Mutating a nanobody against a bacterial YcfA-like protein

Target, the YcfA-like protein: MWYYNFVTKRQKRLEKVRNNPKNVRFEELDQLLLEFGFKRRQPRSGSSHFIYIRGQLRLTIPMNRPHLREVYVKSVVKLLDEIENE

Starting nanobody: EVQLVESGGGLVRAGGSLRLSCAASLRGYKLSDLSAGWFRQDPGKEREFVAAISGSSGSTSYPDSVKGRFTISKDNARNAVYLQMNNLKPEDTAVYYCAVDLAEDSPDFDITYWGQGTQVTVSS

In silico complex, binder last:
């Protein structure tokens, strides 16, 4: 397939996260948000919450190790699916 | 796509009333499931919480500065959020913003969508 490109890689990453929301590391979700055009803001010293901004959207995501909580991942995937369908 | 459009602002004399509306376009979401709120901001100051309505319980919350004068409501059939403002005072002058929480009852996690704002000016 000749058009295996950035869009294809981003879509495969979203699909991977969608299909396995219990095993998503912070770094994976962070990368996906950045690929969708969110800008990450550094948390205050000592805070485990990261802020992402894209236009009128603001996400506040608590860092969890080794994986993010499933509910956070599912909510973000739903949001990204709606953005992709714009 | 999510869009929030506020309307109903304007110039009103002290003691008057205004009703703000927030028309929500919420593809993929149901307003009945979402918490919504109103915030206000003066130039050069931080955004101030004004009112909230919980999606799950319908419970409302207000700061003391507006309690008894302002009422938030939702019309889920029309996808609209309202703020009834009575007995307005000059200190209520601000840009008012509608907001919804797209995270659907997630207590430790926020996905906030903000409207563009509507100006309310209360003259003496």

The site on the target combines a helical surface (V71, Y72, S75, V76, K78, L79, E82, N85), strand residues (H49 and L57 to P62) and the loop residue Q56. The nanobody's CDR3 runs alongside the strand, and its CDR1 meets the helical surface. Nothing here was assayed: all structures and effects on binding are model predictions.

Numbering is sequential along each chain, with no antibody scheme. Mutated residues always belong to the nanobody, and the residues they contact belong to the target. Each mutant is made from the running best and compared with it.

Q: G28 makes a backbone hydrogen bond to the target's K78, A103 grazes S75, and D110 pairs backbones with T60. G28P/A103P/D110I is predicted to impair recognition. True?

A: True, predicted recognition is impaired, and no reliable pose emerges. Proline restricts the backbone and lacks an amide hydrogen, which may disturb either loop, but no single mutation can be blamed.

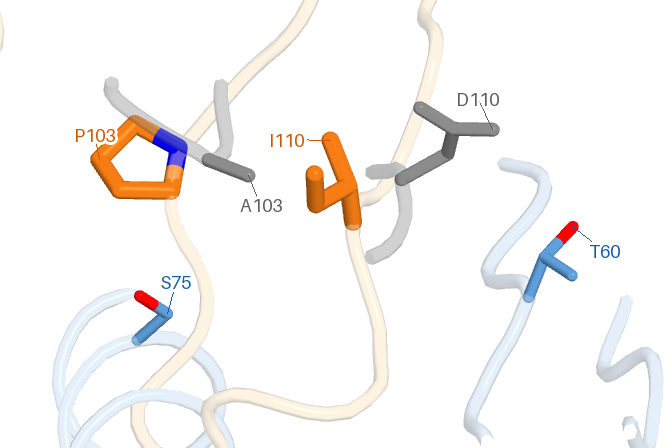
D110I and A103P overlaid on the earlier pose near the target's T60 and S75, with old side chains gray, new ones orange and target residues blue. Each close-up shows one of several predicted models, with close polar atoms joined by dashes; the text counts only contacts that most of the models share.

Q: D110 bonds to the target's T60 through its backbone. Estimate whether D110G alone improves, impairs or maintains binding.

A: It likely impairs binding, and the model cannot place the mutant with confidence. Glycine can make the same bond, but its flexibility may loosen the strand pairing.

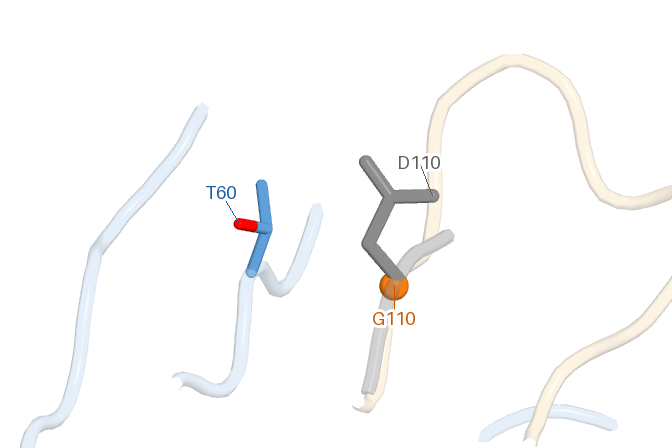
D110G beside the target's T60.

Q: I111 packs against the target's L59, S75 and L79. Is I111A likely to hurt the interaction?

A: Yes, it likely hurts, and the pose becomes uncertain. A methyl group probably cannot fill the largely hydrophobic space between strand and helix.

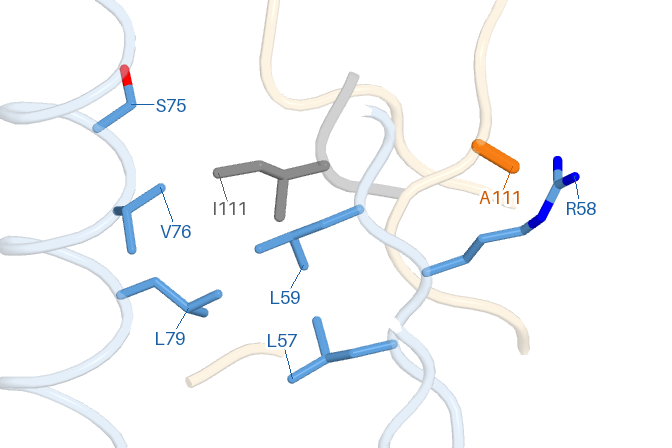
I111A overlaid on the earlier pose, near the target's L59, S75 and L79.

Q: R27 rests on the target's N85 and bonds to its backbone, D108 brushes H49, P62 and Y72, and I111 sits against L59, S75 and L79. Should I expect R27N/D108S/I111Y to boost binding?

A: No, expect a decline, with no dependable pose. Tyrosine may be too bulky at 111, though the shorter side chains at 27 and 108 could also matter.

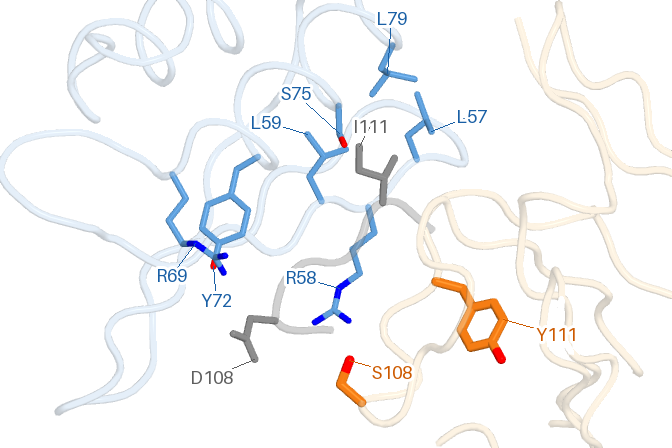
I111Y and D108S overlaid on the earlier pose, near the target's L59, Y72, S75 and L79.

Q: S106 and D108 touch the target lightly, at V71 and at H49, P62 and Y72 respectively. F109 nestles among T60, I61, P62, Y72, S75 and V76. Before I order S106N/D108M/F109Y, is it predicted to hurt binding?

A: Yes, predicted binding suffers, and the placement is unclear. A hydroxyl may be unwelcome in the mostly nonpolar pocket around 109, but this mutant does not isolate that effect.

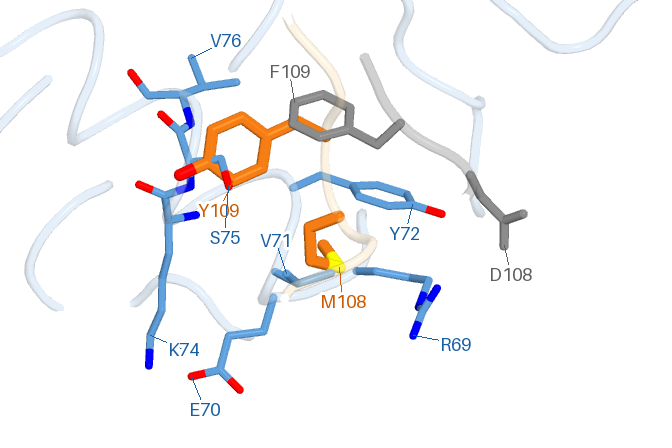
F109Y and D108M overlaid on the earlier pose, near the target's V71, Y72, S75 and V76.

Q: L102 just reaches the target's L57 and L79. L102M is predicted to impair recognition. True?

A: True, the model predicts poorer recognition and settles on no pose. Such light contacts do not explain the loss. Leucine may help support the CDR3 loop.

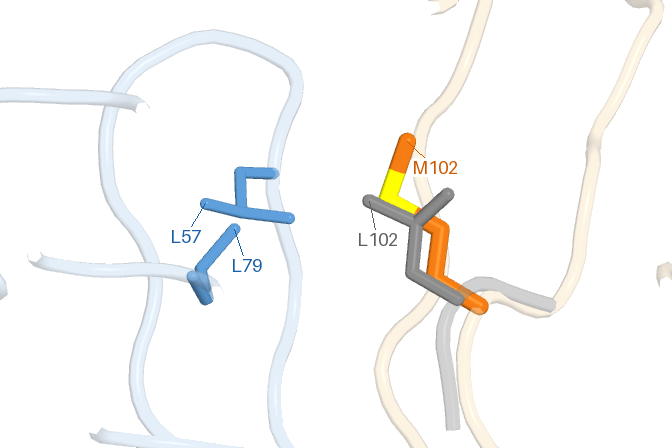
L102M near the target's L57 and L79.

Q: Y113 lies against the target's Q56 and L57. Estimate how Y113R affects binding.

A: It likely impairs binding, leaving the pose in doubt. A flexible, charged chain probably replaces the flat ring poorly against L57.

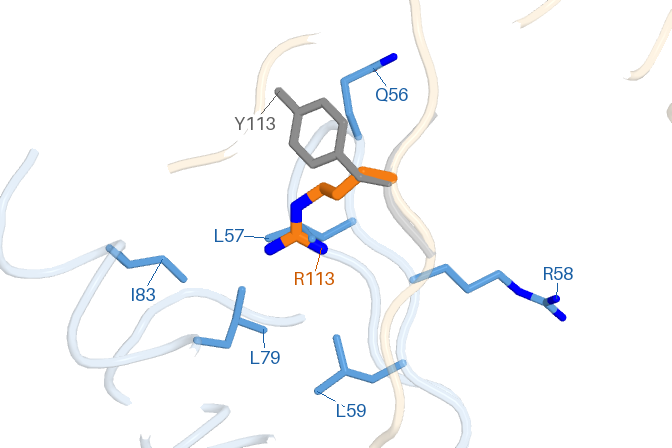
Y113R overlaid on the earlier pose, near the target's Q56 and L57.

Q: A103 makes only glancing contact with the target's S75. Is A103F likely to hurt the interaction?

A: No, it is predicted to help, and this mutant becomes the running best. F103 packs on the target's V71, Y72 and S75, probably covering helical surface that alanine cannot reach. The gain comes despite the nanobody's E1 now lying near the target's like-charged E86.

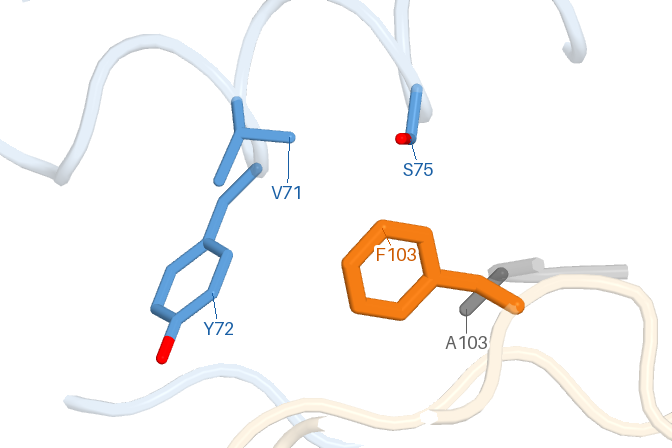
A103F with the target's V71, Y72 and S75.

Q: S106 and D108 now both hydrogen-bond to the target's Y72. D108 also bonds to H49 through its backbone and packs on H49, P62 and Y72, while I111 contacts L59 and S75. Should I expect a boost from S106Y/D108F/I111L?

A: No, expect a steep decline and no trustworthy pose. The new rings may crowd Y72 and disrupt its hydrogen bonds, and leucine's different branching may also contribute.

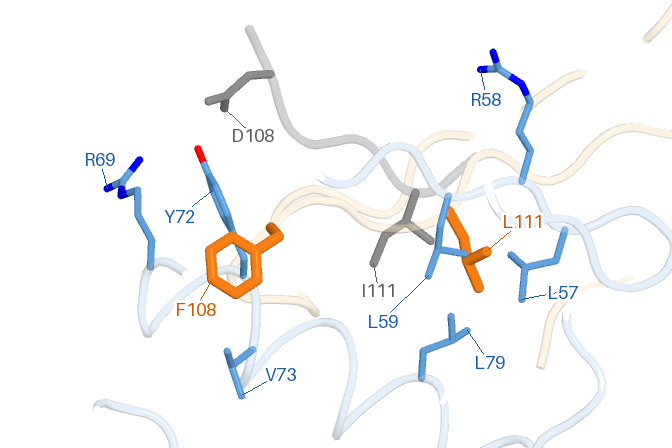
I111L and D108F overlaid on the earlier pose, near the target's L59, Y72 and L79.

Q: Y29 leans on the target's K78, F109 packs among I61, P62, Y72, S75 and V76, and T112 pairs backbones with R58. Before I order Y29I/F109M/T112K, is it expected to hurt binding?

A: Yes, predicted binding suffers badly, and no firm pose is found. Losing the aromatic rings or placing lysine near the positive R58 could each be responsible.

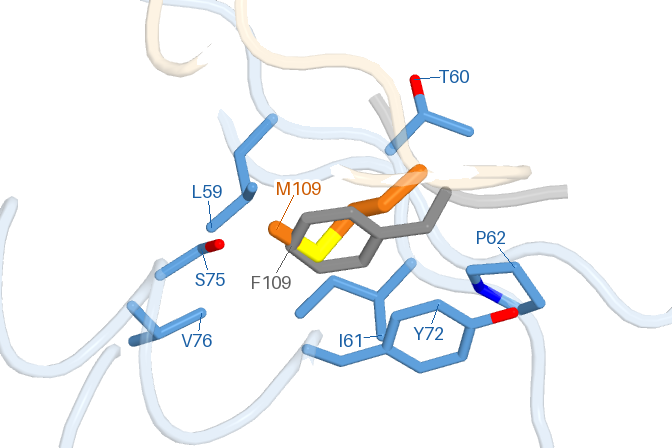
F109M among the target's I61, P62, Y72, S75 and V76.

Q: K30 and E104 have no lasting target contact, while F103 covers the target's V71, Y72 and S75. K30T/F103A/E104G is predicted to impair recognition. True?

A: True, predicted recognition falls sharply, and the pose is unresolved. Undoing the helpful A103F probably contributes, although the other mutations may also alter the loops.

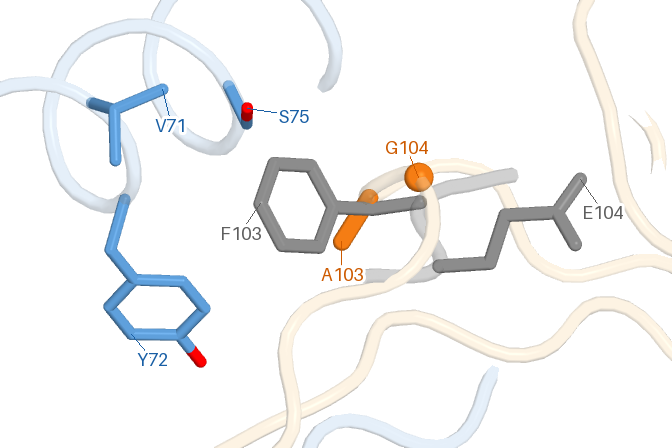
F103A and E104G near the target's V71, Y72 and S75.

Q: G28, D110 and T112 bond through their backbones to the target's K78, T60 and R58 respectively. Estimate how G28T/D110K/T112L affects binding.

A: It likely improves binding greatly, and this mutant becomes the running best. All those backbone bonds persist, and T28 adds packing and a hydrogen bond to the target's E82. The nanobody's Y29 also gains packing on E82 and its D108 gains a hydrogen bond to H49, while its R27 stops packing on N85.

A firmer hold on E82 is a plausible reason. Lysine and leucine may also suit a strand better than their predecessors do, so the credit cannot be divided.

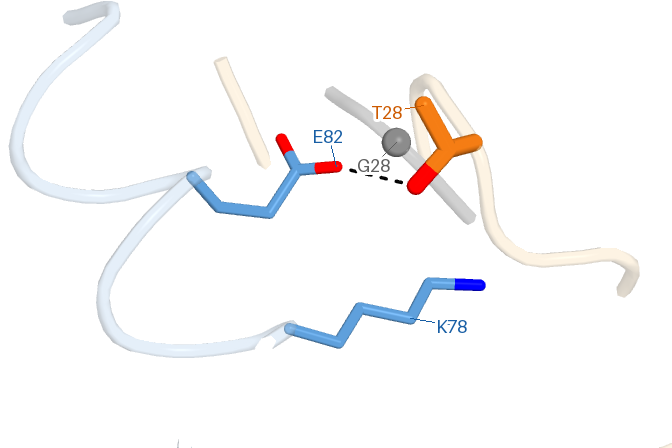
G28T with the target's K78 and E82.

Q: S106 now skims the target's Y72, K110 pairs backbones with T60, and Y113 rests on Q56 and L57. Is S106M/K110Q/Y113Q likely to hurt the interaction?

A: Yes, it likely hurts a great deal, and the model finds no clear placement. Losing the ring at 113 may matter, as Y113R suggests, but the other mutations remain suspects.

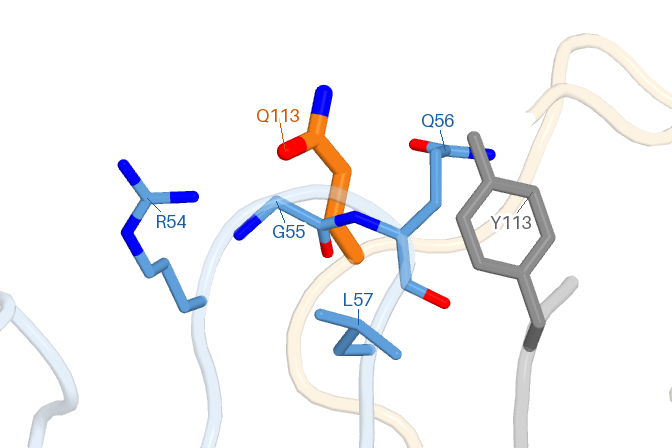
Y113Q overlaid on the earlier pose, near the target's Q56 and L57.

Q: R27 now forms a salt bridge with the target's E82, Y29 packs on K78 and E82, and I111 contacts L59, S75 and L79. Should I expect a boost from R27Y/Y29H/I111Y?

A: No, expect a large decline, with an uncertain pose. Tyrosine at 27 cannot form the salt bridge, and tyrosine at 111 may again be too large. Their effects cannot be separated from that of Y29H.

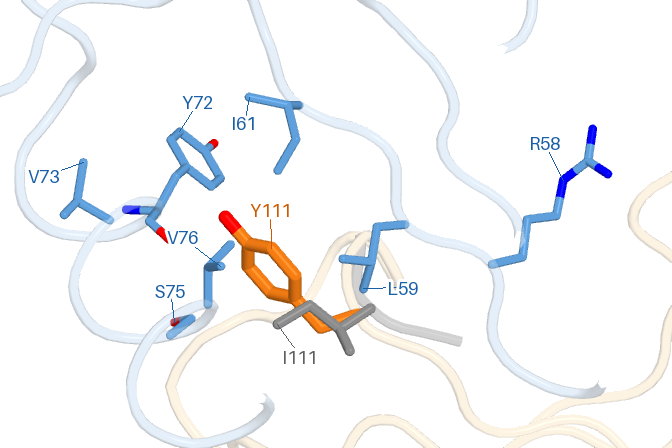
I111Y near the target's L59, I61, S75 and V76.

Q: F109 sits among the target's I61, P62, Y72, S75 and V76. Before I order F109R, is it predicted to hurt binding?

A: Yes, predicted binding suffers severely, and no convincing pose remains. Arginine probably loses the ring's fit while forcing a charge into a mostly hydrophobic pocket.

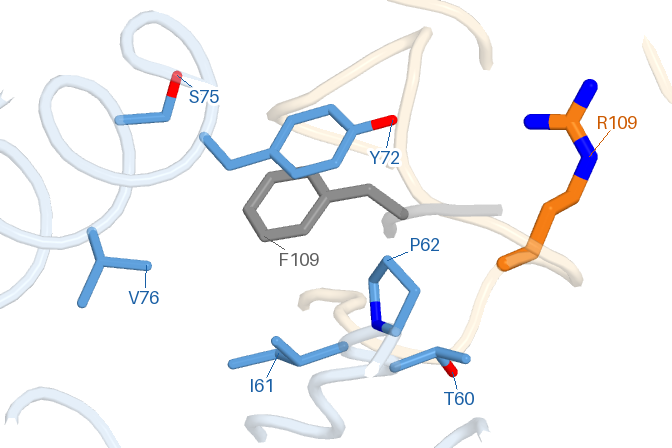
F109R overlaid on the earlier pose, among the target's I61, P62, Y72, S75 and V76.

Q: S106 has only slight contact with the target's Y72. S106V is predicted to impair recognition. True?

A: True, predicted recognition is much poorer. V106 merely brushes the target's R69, V71 and Y72. The nanobody's V2 and R27 gain packing on E82 and N85 respectively, but T28 stops packing on E82, F103 stops packing on Y72, and D108 loses its backbone bond to H49. The larger side chain may displace CDR3 enough to shift the whole interface.

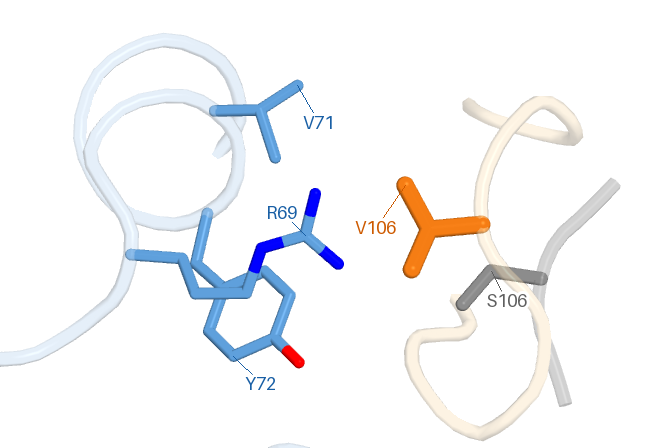
S106V near the target's R69, V71 and Y72.

Q: R27 pairs with the target's E82, D108 hydrogen-bonds to H49 and packs on H49 and P62, and Y113 contacts Q56 and L57. Estimate how R27P/D108A/Y113A affects binding.

A: It likely impairs binding heavily, and no reliable pose is obtained. The mutant removes charged, polar and aromatic side chains across the interface, and any of these losses could matter.

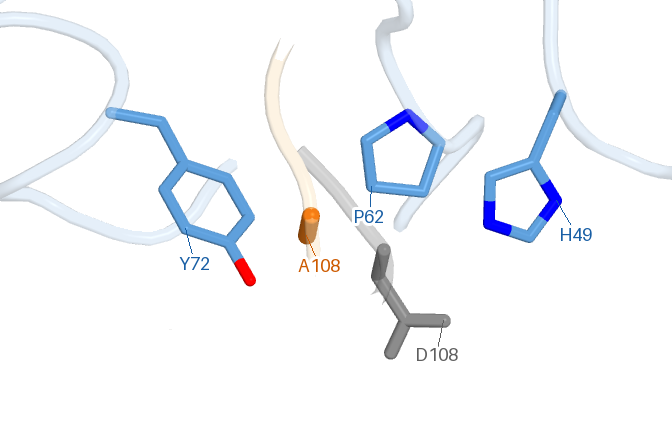
D108A overlaid on the earlier pose, near the target's H49, P62 and Y72.

The best design overall carries G28T/A103F/D110K/T112L. Its predicted binding is far better than that of the starting nanobody, although confidence in the modelled interface is only moderate.

Final nanobody: EVQLVESGGGLVRAGGSLRLSCAASLRTYKLSDLSAGWFRQDPGKEREFVAAISGSSGSTSYPDSVKGRFTISKDNARNAVYLQMNNLKPEDTAVYYCAVDLFEDSPDFKILYWGQGTQVTVSS

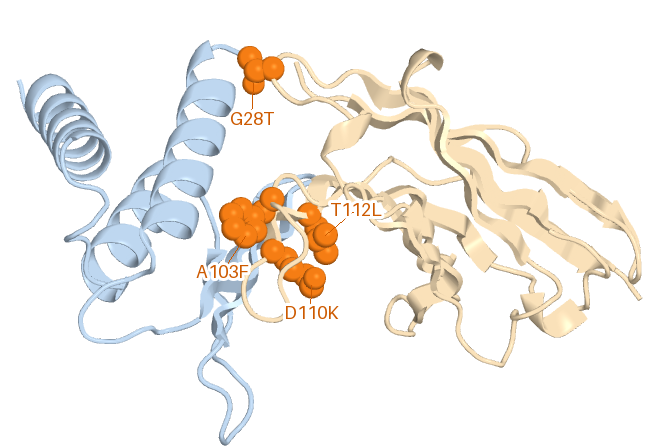
The final complex, with the target pale blue, the nanobody pale orange and the mutated side chains as orange spheres.

The predictions favor a nanobody that pairs with the target's strand and packs hydrophobic side chains against the neighboring helical surface. Backbone bonds join the nanobody's K110 to T60, L112 to R58, and W114 and G115 to Q56. Side chains at 110 and 112 can change, but glycine at 110 is disfavored.

For packing, the predictions favor phenylalanine at 109 in the pocket lined by the target's I61, P62, Y72, S75 and V76, and another at 103 over V71, Y72 and S75. They also favor isoleucine at 111 against L59, S75 and L79, and tyrosine at 113 against Q56 and L57. At the polar edges, the best design sets R27, T28 and Y29 around the target's E82 and K78, and D108 against H49, though no mutant tests these individually.

The predictions argue against arginine at 109 or 113, alanine at 111, and casual changes at lightly touching positions, where even L102M and S106V lower predicted binding.